# Fitting a Nanobody to Acyl-ACP Thioesterase

A single isoleucine in a strand of *Streptococcus mitis* acyl-ACP thioesterase meets all three CDR loops of the starting nanobody. The structures and binding outcomes that follow are computational estimates, and none has been measured.

Target: MNESISKDYHVRFYDLDMNGHVNNSKYLDWIFEVMGADFLTHYIPKKINLKYVKEVRPGGVITSAVERTGLETKHEITSDGATNAQAIITWQEMKKD

Starting binder: QVQLQESGGGLVQAGGSLRLSCAASGRTSSLFAMGWFRQAPGKEREFVTAILLMFGYTNYADSVKGRFTISRDNAKNTAYLQMNSLKPEDTAVYYCAGEGFVFSDDAEDYTYWGQGTQVTVSS

In silico complex, binder last:
């Protein structure tokens, strides 16, 4: 079953590095956050392939979108009508202890 | 642009433990993932484990799950491999690997490699 969702996030001052660019780790924050807390407490990444395409401009709004097929998710970060980053993530269940 | 240096290899009896370290230097802020691969004589290099540096997520080969633990100290730009309950089949040269864009179990996805450290497990 394929499921698609998206969410908008404002680029915050704290998302910027010393040079005024969005921190690379913030792209993963936006990618992971769209999955939601229930998912993220039960699954962890097994494989991530992340492609940076275009820098996000300061002060804007980005859209984090995901399409899920089983334990694979395909992600796209967009802003101002352009793709900023893409990712493919394969997930695994969190190990029970 | 990133240099990796392994340490901690050696000879250990079966059932014993070793801890490997991999220190990264150079443009370490570009690293996304670090991992360990190993190669026994006459065999292809195989995945052992990897860690997503900023978030700490880990992935393990089935053959080492429950026995090996990867960790990292981002302040020191160092990844560690704790190897417990070692078996003769774990004998190999262990390589540290690093990558700026991919977290995976595929050696071809990793750009940076250390020189390797020998681990020998005697029966």
């Amino acid at each position: 079953m394929n499921e698609s969702i998206s969410k908008d996030y404002h680029v915050r001052f704290y998302d910027l590095d010393m040079n005024g660019h969005v921190n690379n780790s913030k792209y993963l924050d936006w990618i992971f956050e769209v999955m939601g807390a229930d998912f993220l407490t039960h699954y962890i990444p097994k494989k991530i392939n992340l492609k940076y395409v275009k820098e996000v401009r300061p002060g804007g709004v980005i859209t984090s979108a995901v399409e899920r097929t089983g334990l694979e998710t395909k992600h796209e970060i967009t802003s101002d009508g352009a793709t900023n980053a893409q990712a493919i993530i394969t997930w695994q269940e969190m190990k029970k202890d | 642009q990133v240099q990796l240096q392994e340490s901690g290899g050696g000879l250990v009896q079966a059932g014993g433990s070793l801890r490997l370290s991999c220190a990264a230097s150079g443009r370490t802020s570009s690293l996304f993932a670090m991992g360990w691969f190993r190669q026994a004589p006459g065999k292809e290099r195989e995945f052992v484990t990897a860690i997503l540096l900023m978030f700490g997520y880990t992935n393990y080969a089935d053959s080492v799950k429950g026995r090996f633990t990867i960790s990292r100290d981002n302040a020191k730009n160092t990844a560690y491999l704790q190897m417990n309950s070692l078996k003769p089949e774990d004998t190999a040269v262990y390589y540290c690997a690093g990558e700026g864009f991919v977290f995976s179990d595929d050696a071809e996805d990793y750009t940076y490699w250390g020189q390797g450290t020998q681990v020998t497990v005697s029966s």

Numbering runs sequentially along each chain rather than following an antibody scheme. The isoleucine is target I48, and its strand also presents K46, K47, N49, L50 and Y52. Nearby lies a helical surface bearing target S25, L28, D29 and F32. The binder's CDR3 follows the strand, while CDR1 and CDR2 reach the helical surface. Mutations always refer to the binder, and each variant is compared with the baseline, the best design so far.

## 1. F101E

With F101E, predicted binding stays about where it was. Binder F101 in CDR3 packs against target Y52 and forms a backbone-to-backbone hydrogen bond with target L50. Glutamate gives up the packing but keeps the bond, which suggests that the main chain matters more here than the ring. The mutation is not kept.

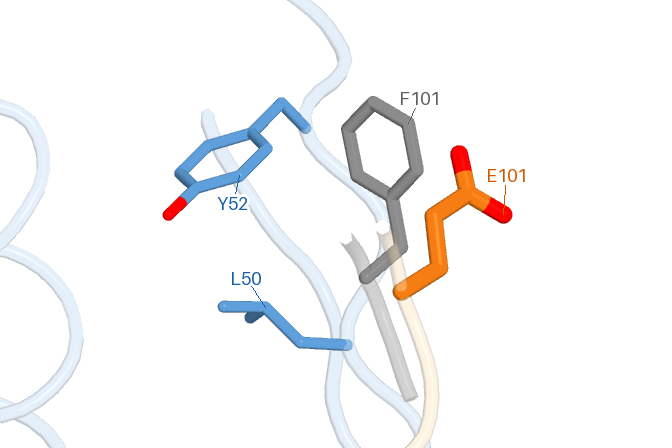
F101E beside target L50 and Y52, with the old side chain gray, the new one orange and target residues blue. In every panel, a dashed line is a polar contact in that particular model; the text goes by what most predictions agree on, which may be fewer bonds.

## 2. F55E/S104H

F55E/S104H sharply lowers predicted affinity, leaving no reliable pose. In the baseline, F55 in CDR2 rests on target L28, D29 and F32, and S104 in CDR3 touches target K47. Glutamate would replace a hydrophobic ring with a negative charge beside D29, a plausible liability, although the histidine may contribute too.

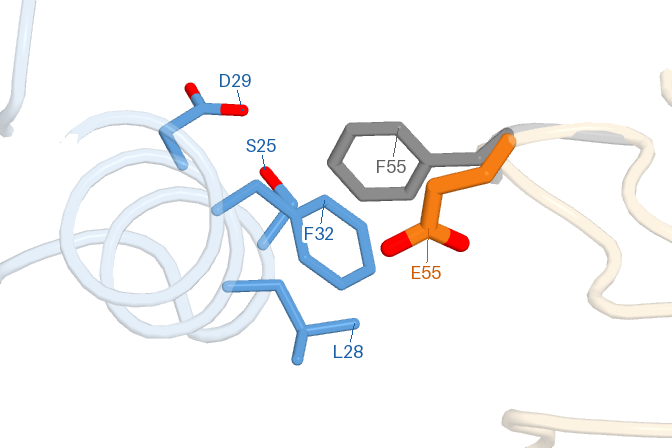
F55E near target S25, L28, D29 and F32, with the variant laid onto the earlier design's pose.

## 3. L52P

The L52P variant is predicted to bind far more weakly than the baseline and cannot be placed with confidence. Binder L52 in CDR2 lies against target L28 and I48. Proline has less reach and lacks a backbone NH, so it may both empty this hydrophobic contact and distort the loop.

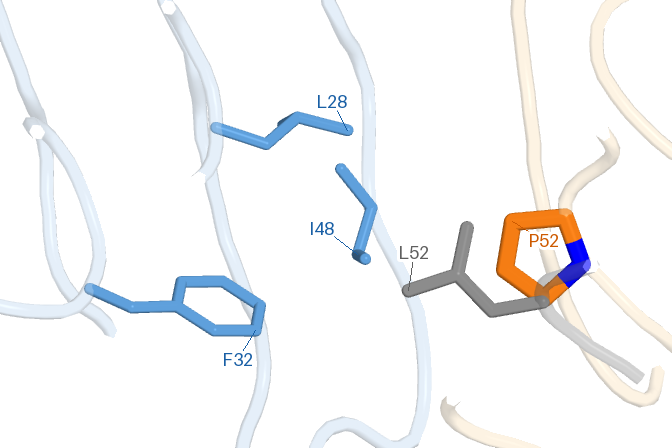
L52P with target L28, F32 and I48.

## 4. Y57P

Introduced into the baseline, Y57P loosens modelled binding. The CDR2 tyrosine covers target F32, I44 and P45, whereas proline only grazes P45. A broad ring appears better suited to spanning this nonpolar patch.

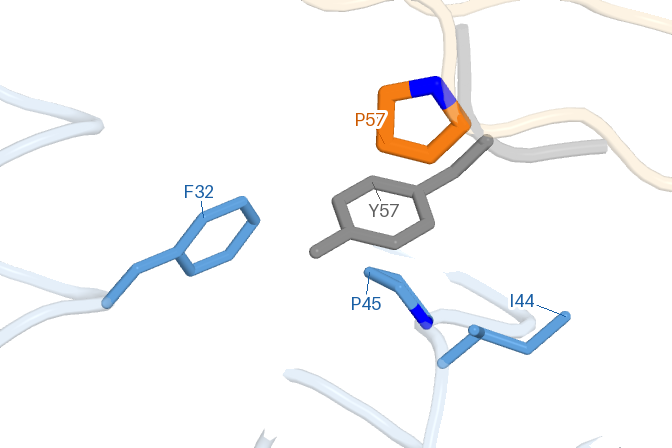
Y57P with target F32, I44 and P45.

## 5. D109L

A binder carrying D109L is expected to track the baseline closely. D109 in CDR3 only brushes target K47, and leucine makes no lasting contact. Binder S104 also loses its packing on K47, and binder K65 comes near the like-charged target K95. These shifts have little net effect, and the starting design remains the baseline.

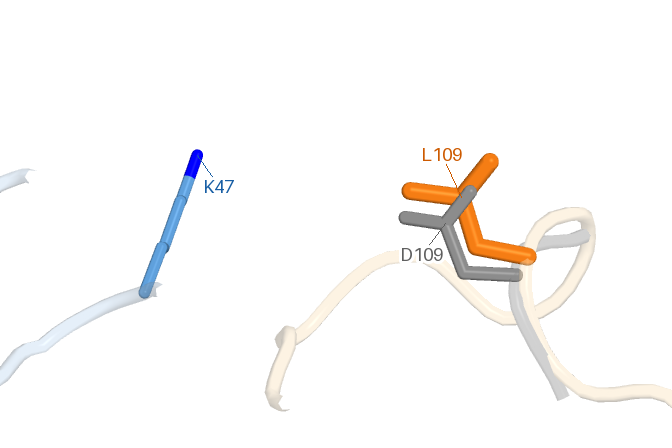
D109L with target K47.

## 6. F103Y

F103Y gives a better predicted binder. F103 in CDR3 lies along target P45, K46, K47 and I48 and bonds to the backbone of I48. Tyrosine keeps all of this except the P45 contact. Its hydroxyl may suit the polar surroundings of the lysines, but no new hydrogen bond from it explains the gain. F103Y enters the baseline.

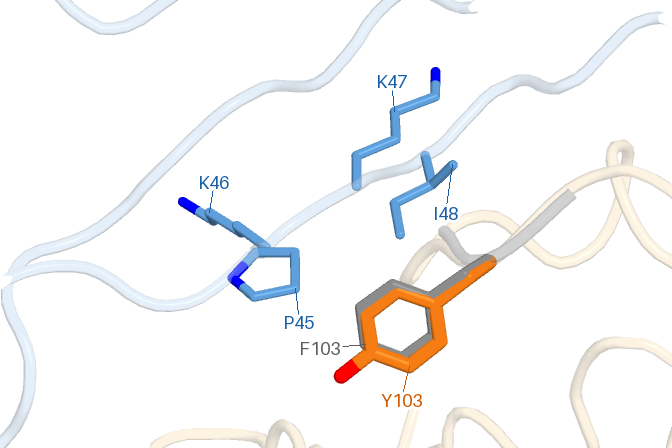
F103Y with target P45, K46, K47 and I48.

## 7. F101V/Y103R

With F101V/Y103R, predicted binding gets much worse, and the pose becomes uncertain. Both mutations alter residues that bond to the target strand, at L50 and I48 respectively. Position 101 has already tolerated losing its ring, so suspicion falls on arginine, which would bring positive charge beside target K46 and K47. The pair cannot settle the matter.

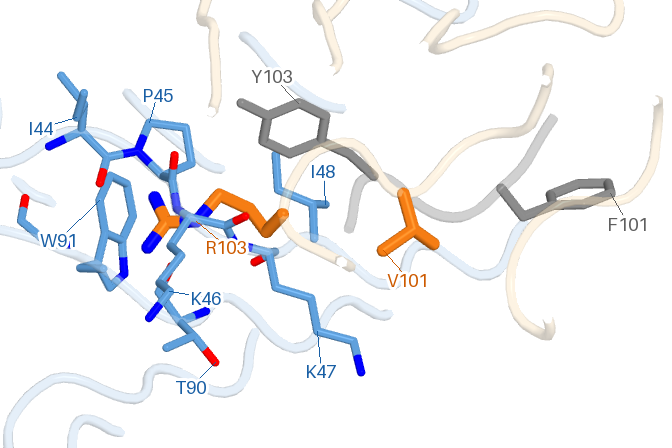
Y103R and F101V near target I44 to I48 and T90 to Q92, with the variant laid onto the earlier design's pose.

## 8. L52W/Y57F

L52W/Y57F greatly reduces computed affinity and yields no dependable complex. In this baseline, binder L52 fits among target L28, F32 and I48, where tryptophan may be too bulky. Y57F removes only a hydroxyl from the ring covering target F32, I44 and P45, making it the less likely cause.

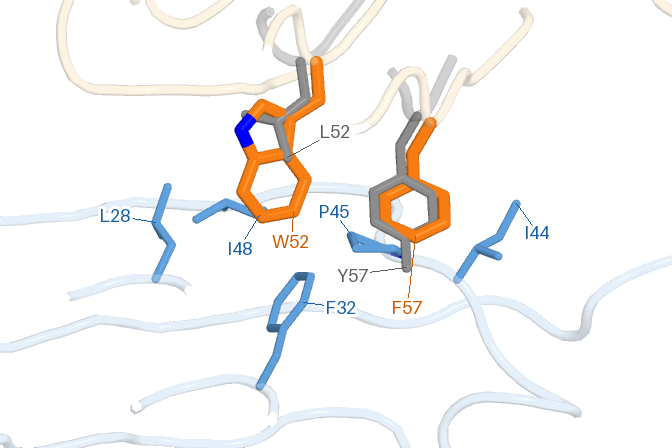
L52W and Y57F with target L28, F32, I44, P45 and I48.

## 9. F32W/Y103L

The F32W/Y103L variant is predicted to bind far more weakly, with no well-defined placement. Binder F32 in CDR1 sits against target L28, I48 and L50, and tryptophan could crowd them. Leucine at 103 removes the flat ring lying along target K46 to I48. Either change could be responsible.

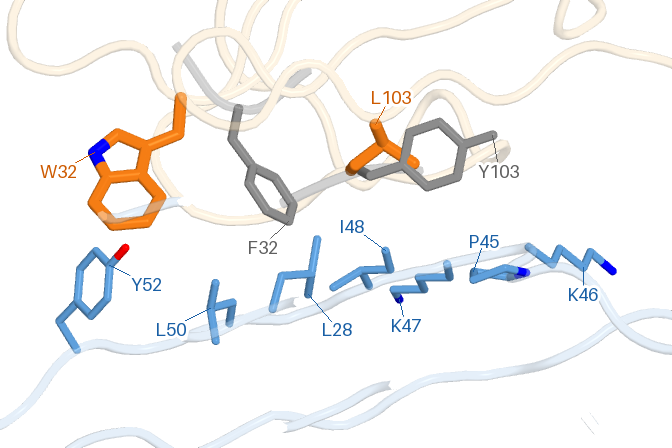
Y103L and F32W with target L28, P45 to I48, L50 and Y52.

## 10. F55M/Y103P

Together, F55M and Y103P loosen modelled binding severely, and no trustworthy pose emerges. Methionine replaces the ring on target L28, D29 and F32 with a flexible chain. Proline removes another ring and, lacking an NH, may disrupt backbone pairing with target I48. Their separate costs are unknown.

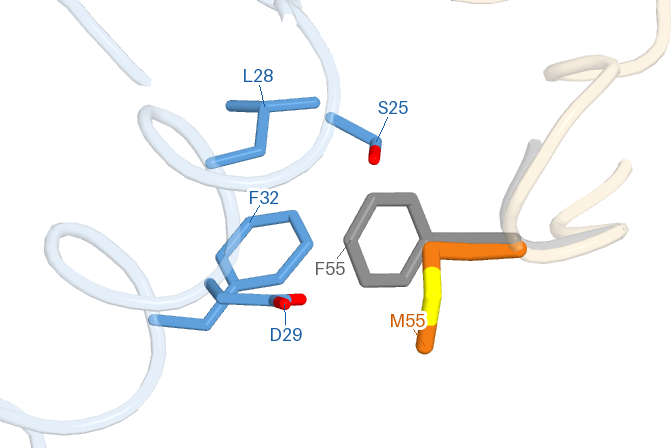
F55M near target S25, L28, D29 and F32, with the variant laid onto the earlier design's pose.

## 11. G100P

With G100P included, the binder is expected to match the baseline. Neither glycine nor proline at this CDR3 position holds a steady contact with the target. The loop seems to accept the added rigidity without benefiting from it, and the mutation is set aside.

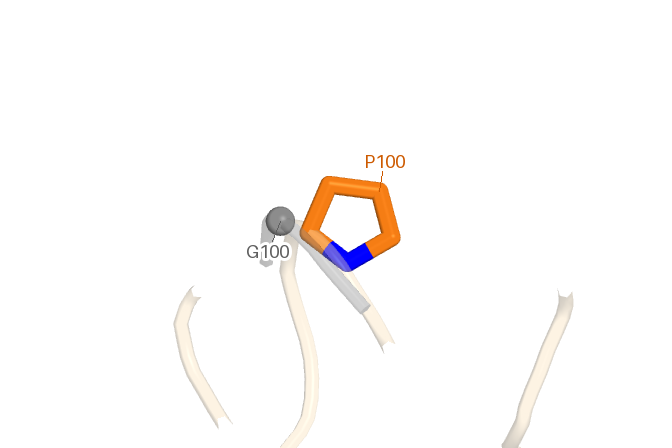
G100P, with no target residue close enough to be drawn.

## 12. F32P

F32P makes a worse predicted binder. Proline loses the phenylalanine's contacts with target L28, I48 and L50, and binder V102 no longer rests on target N49. The change in CDR1 thus appears to unsettle CDR3 as well.

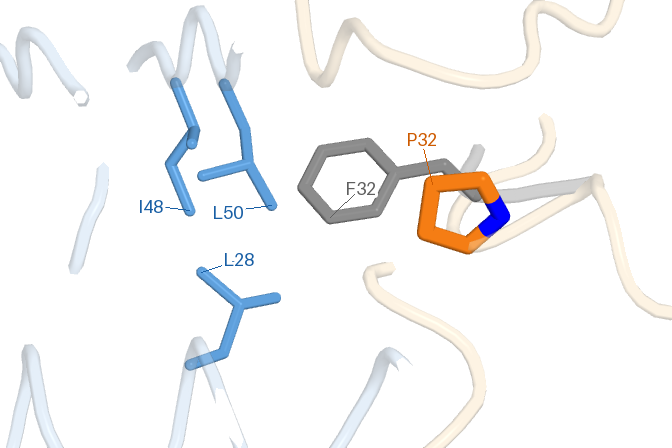
F32P with target L28, I48 and L50.

## 13. F55W/Y57F

For F55W/Y57F, predicted binding is essentially unchanged. Tryptophan retains target L28, D29 and F32, reaches S25 and hydrogen-bonds to D29, while F57 keeps the tyrosine's contacts. Added contacts need not bring a net gain, and the pair is not kept. Its tolerance of F57 does strengthen the case against L52W in variant 8.

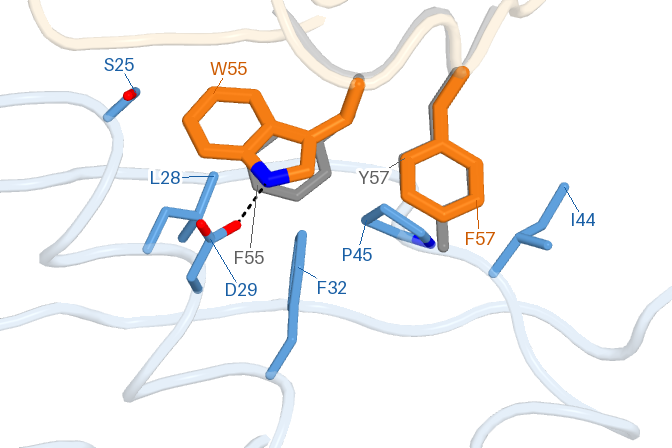
F55W and Y57F with target S25, L28, D29, F32, I44 and P45.

## 14. F32I/Y103D

F32I/Y103D lowers predicted affinity drastically and leaves the binder's position unresolved. Isoleucine, branched close to the backbone, may fit poorly against target L28, I48 and L50. Aspartate might seem a match for target K46 and K47, but it sacrifices the ring that packs along them. Neither effect is isolated.

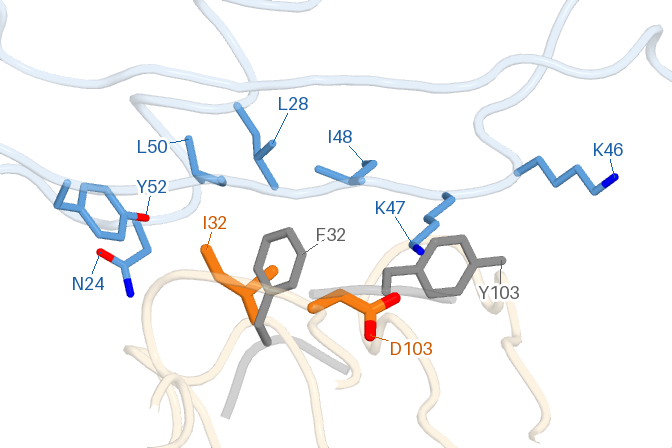
F32I and Y103D with target N24, L28, K46 to I48, L50 and Y52.

## 15. S104D/D109E

The S104D/D109E variant is computed to bind far more weakly than the baseline. D104 keeps the serine's packing on target K47 and forms a salt bridge with it, as does binder D105. Position 109 loses the bridge it makes to K47 in this baseline, and its glutamate merely grazes target N49. The contacts do not explain so large a loss, though clustering carboxylates could strain the loop.

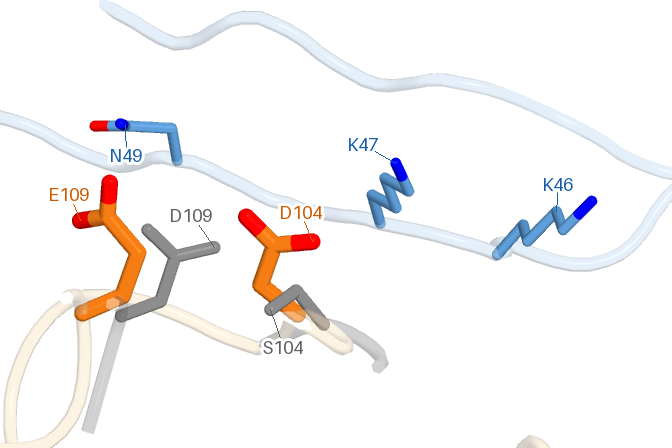
S104D and D109E with target K46, K47 and N49.

## 16. F55Y/F101E

Added to the baseline, F55Y/F101E tightens modelled binding. Y55 preserves the packing on target L28, D29 and F32 and adds a hydrogen bond to D29. E101 again loses target Y52 while keeping the backbone bond to L50. Since F101E was neutral in the starting design, tyrosine is the likelier source of the gain. Tryptophan also bonded to D29 without a net benefit, so ring shape may matter too. Both mutations are carried forward.

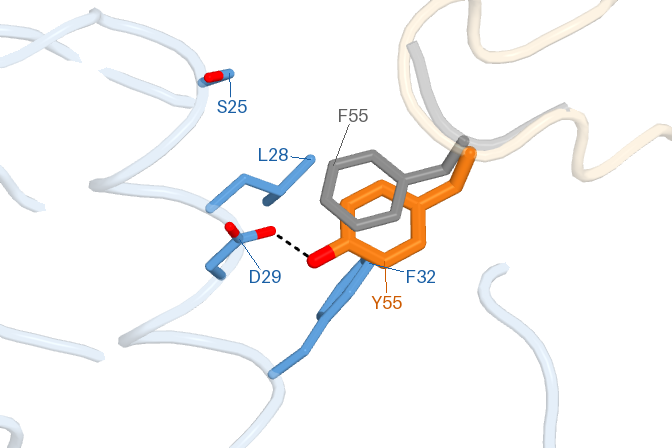
F55Y with target S25, L28, D29 and F32.

## 17. F32L/M54K

With F32L/M54K, the binder is expected to outbind the baseline. In CDR2, K54 keeps the methionine's contact with target S25 and adds a salt bridge to D29. Binder Y55 stops packing on D29 but remains hydrogen-bonded to it. L32 only brushes target L28 and I48 and no longer reaches L50. The new charge pair may outweigh the thinner packing, although neither mutation is tested alone. Both join the baseline.

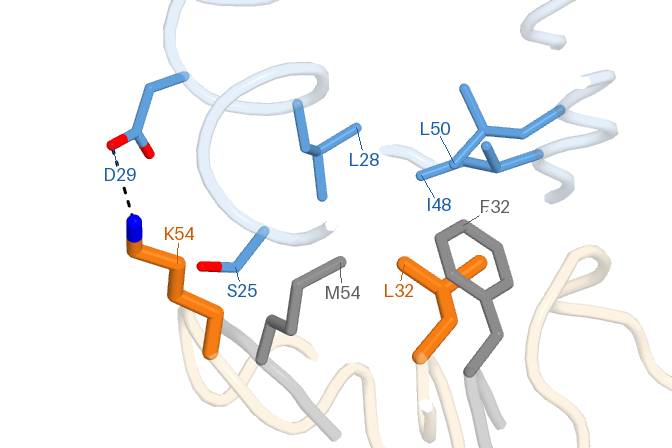
F32L and M54K with target S25, L28, D29, I48 and L50.

## 18. S30A/L52Y

S30A/L52Y gives a much worse predicted binder. Alanine in CDR1 loses only a faint contact with target N24. The binder's new Y52 touches target L28, F32 and I48, as leucine did, but its neighbors shift. Binder Y55 loses target L28 and its bond to the D29 backbone, packing on D29 instead, while Y103 gains target P45. The larger ring probably displaces Y55, consistent with the crowding suspected for tryptophan.

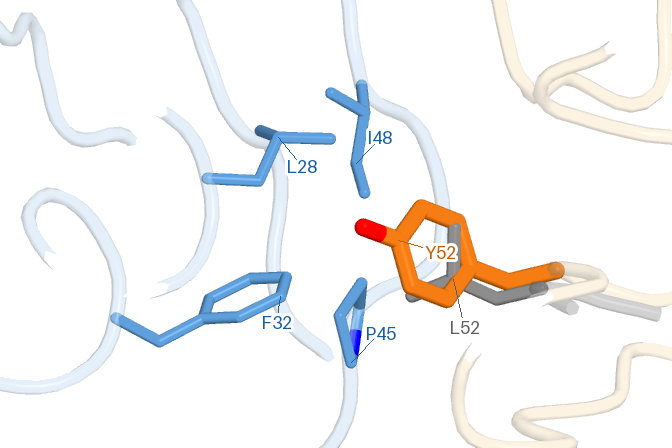
L52Y with target L28, F32, P45 and I48.

## 19. L32F/L52T

With L32F/L52T, predicted binding gets worse. The restored phenylalanine regains its packing on target L28, I48 and L50, and binder K54 gains a hydrogen bond to target S25. Threonine, however, loses target L28 and F32 and scarcely reaches I48. A small polar residue probably underfills position 52, though the reversal at 32 may share the cost.

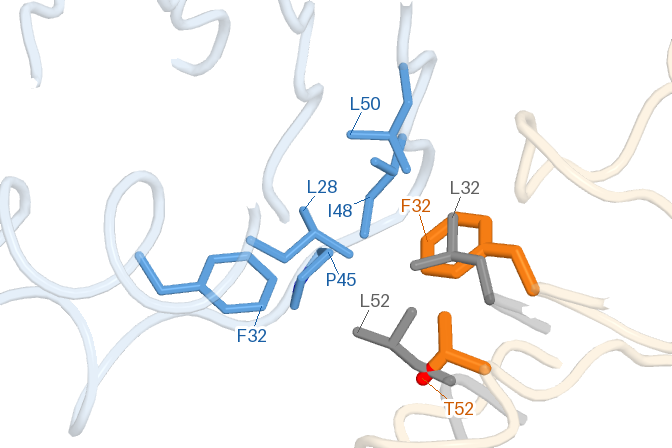
L32F and L52T with target L28, F32, P45, I48 and L50.

## What the target wants

The best design is variant 17, which carries F32L/M54K/F55Y/F101E/F103Y. Its interface is modelled with confidence, and it is predicted to bind far better than the starting nanobody.

Final binder: QVQLQESGGGLVQAGGSLRLSCAASGRTSSLLAMGWFRQAPGKEREFVTAILLKYGYTNYADSVKGRFTISRDNAKNTAYLQMNSLKPEDTAVYYCAGEGEVYSDDAEDYTYWGQGTQVTVSS

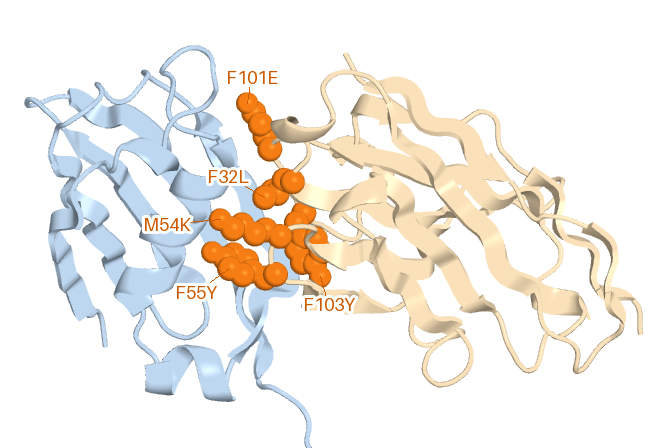
The final complex, with the target pale blue, the binder pale orange and side chains that differ from the start as orange spheres.

On the hydrophobic surface formed by target L28, F32 and I48, the predictions favor leucine at binder position 52. Every variant with a larger, smaller or more rigid residue there does worse, although only proline is tested alone. Position 57 appears to need an aromatic ring over target F32, I44 and P45. Around target D29, the favored combination is lysine at 54 for a salt bridge and tyrosine at 55 for packing and hydrogen bonding. Position 32 accommodates phenylalanine or, alongside K54, leucine.

Along the strand, the predictions favor backbone pairing from binder 101 to target L50 and from 103 to I48. Tyrosine is preferred at 103, whereas 101 accepts either phenylalanine or glutamate, with E101 also touching target Y52 in the final model. Binder V102 rests on target N49, and S104 and D109 engage K47.

The predictions argue against proline at binder positions 32, 52 and 57. On the less direct evidence of paired mutations, they also disfavor losing the ring at 55 or 103 and crowding more acidic side chains around target K47.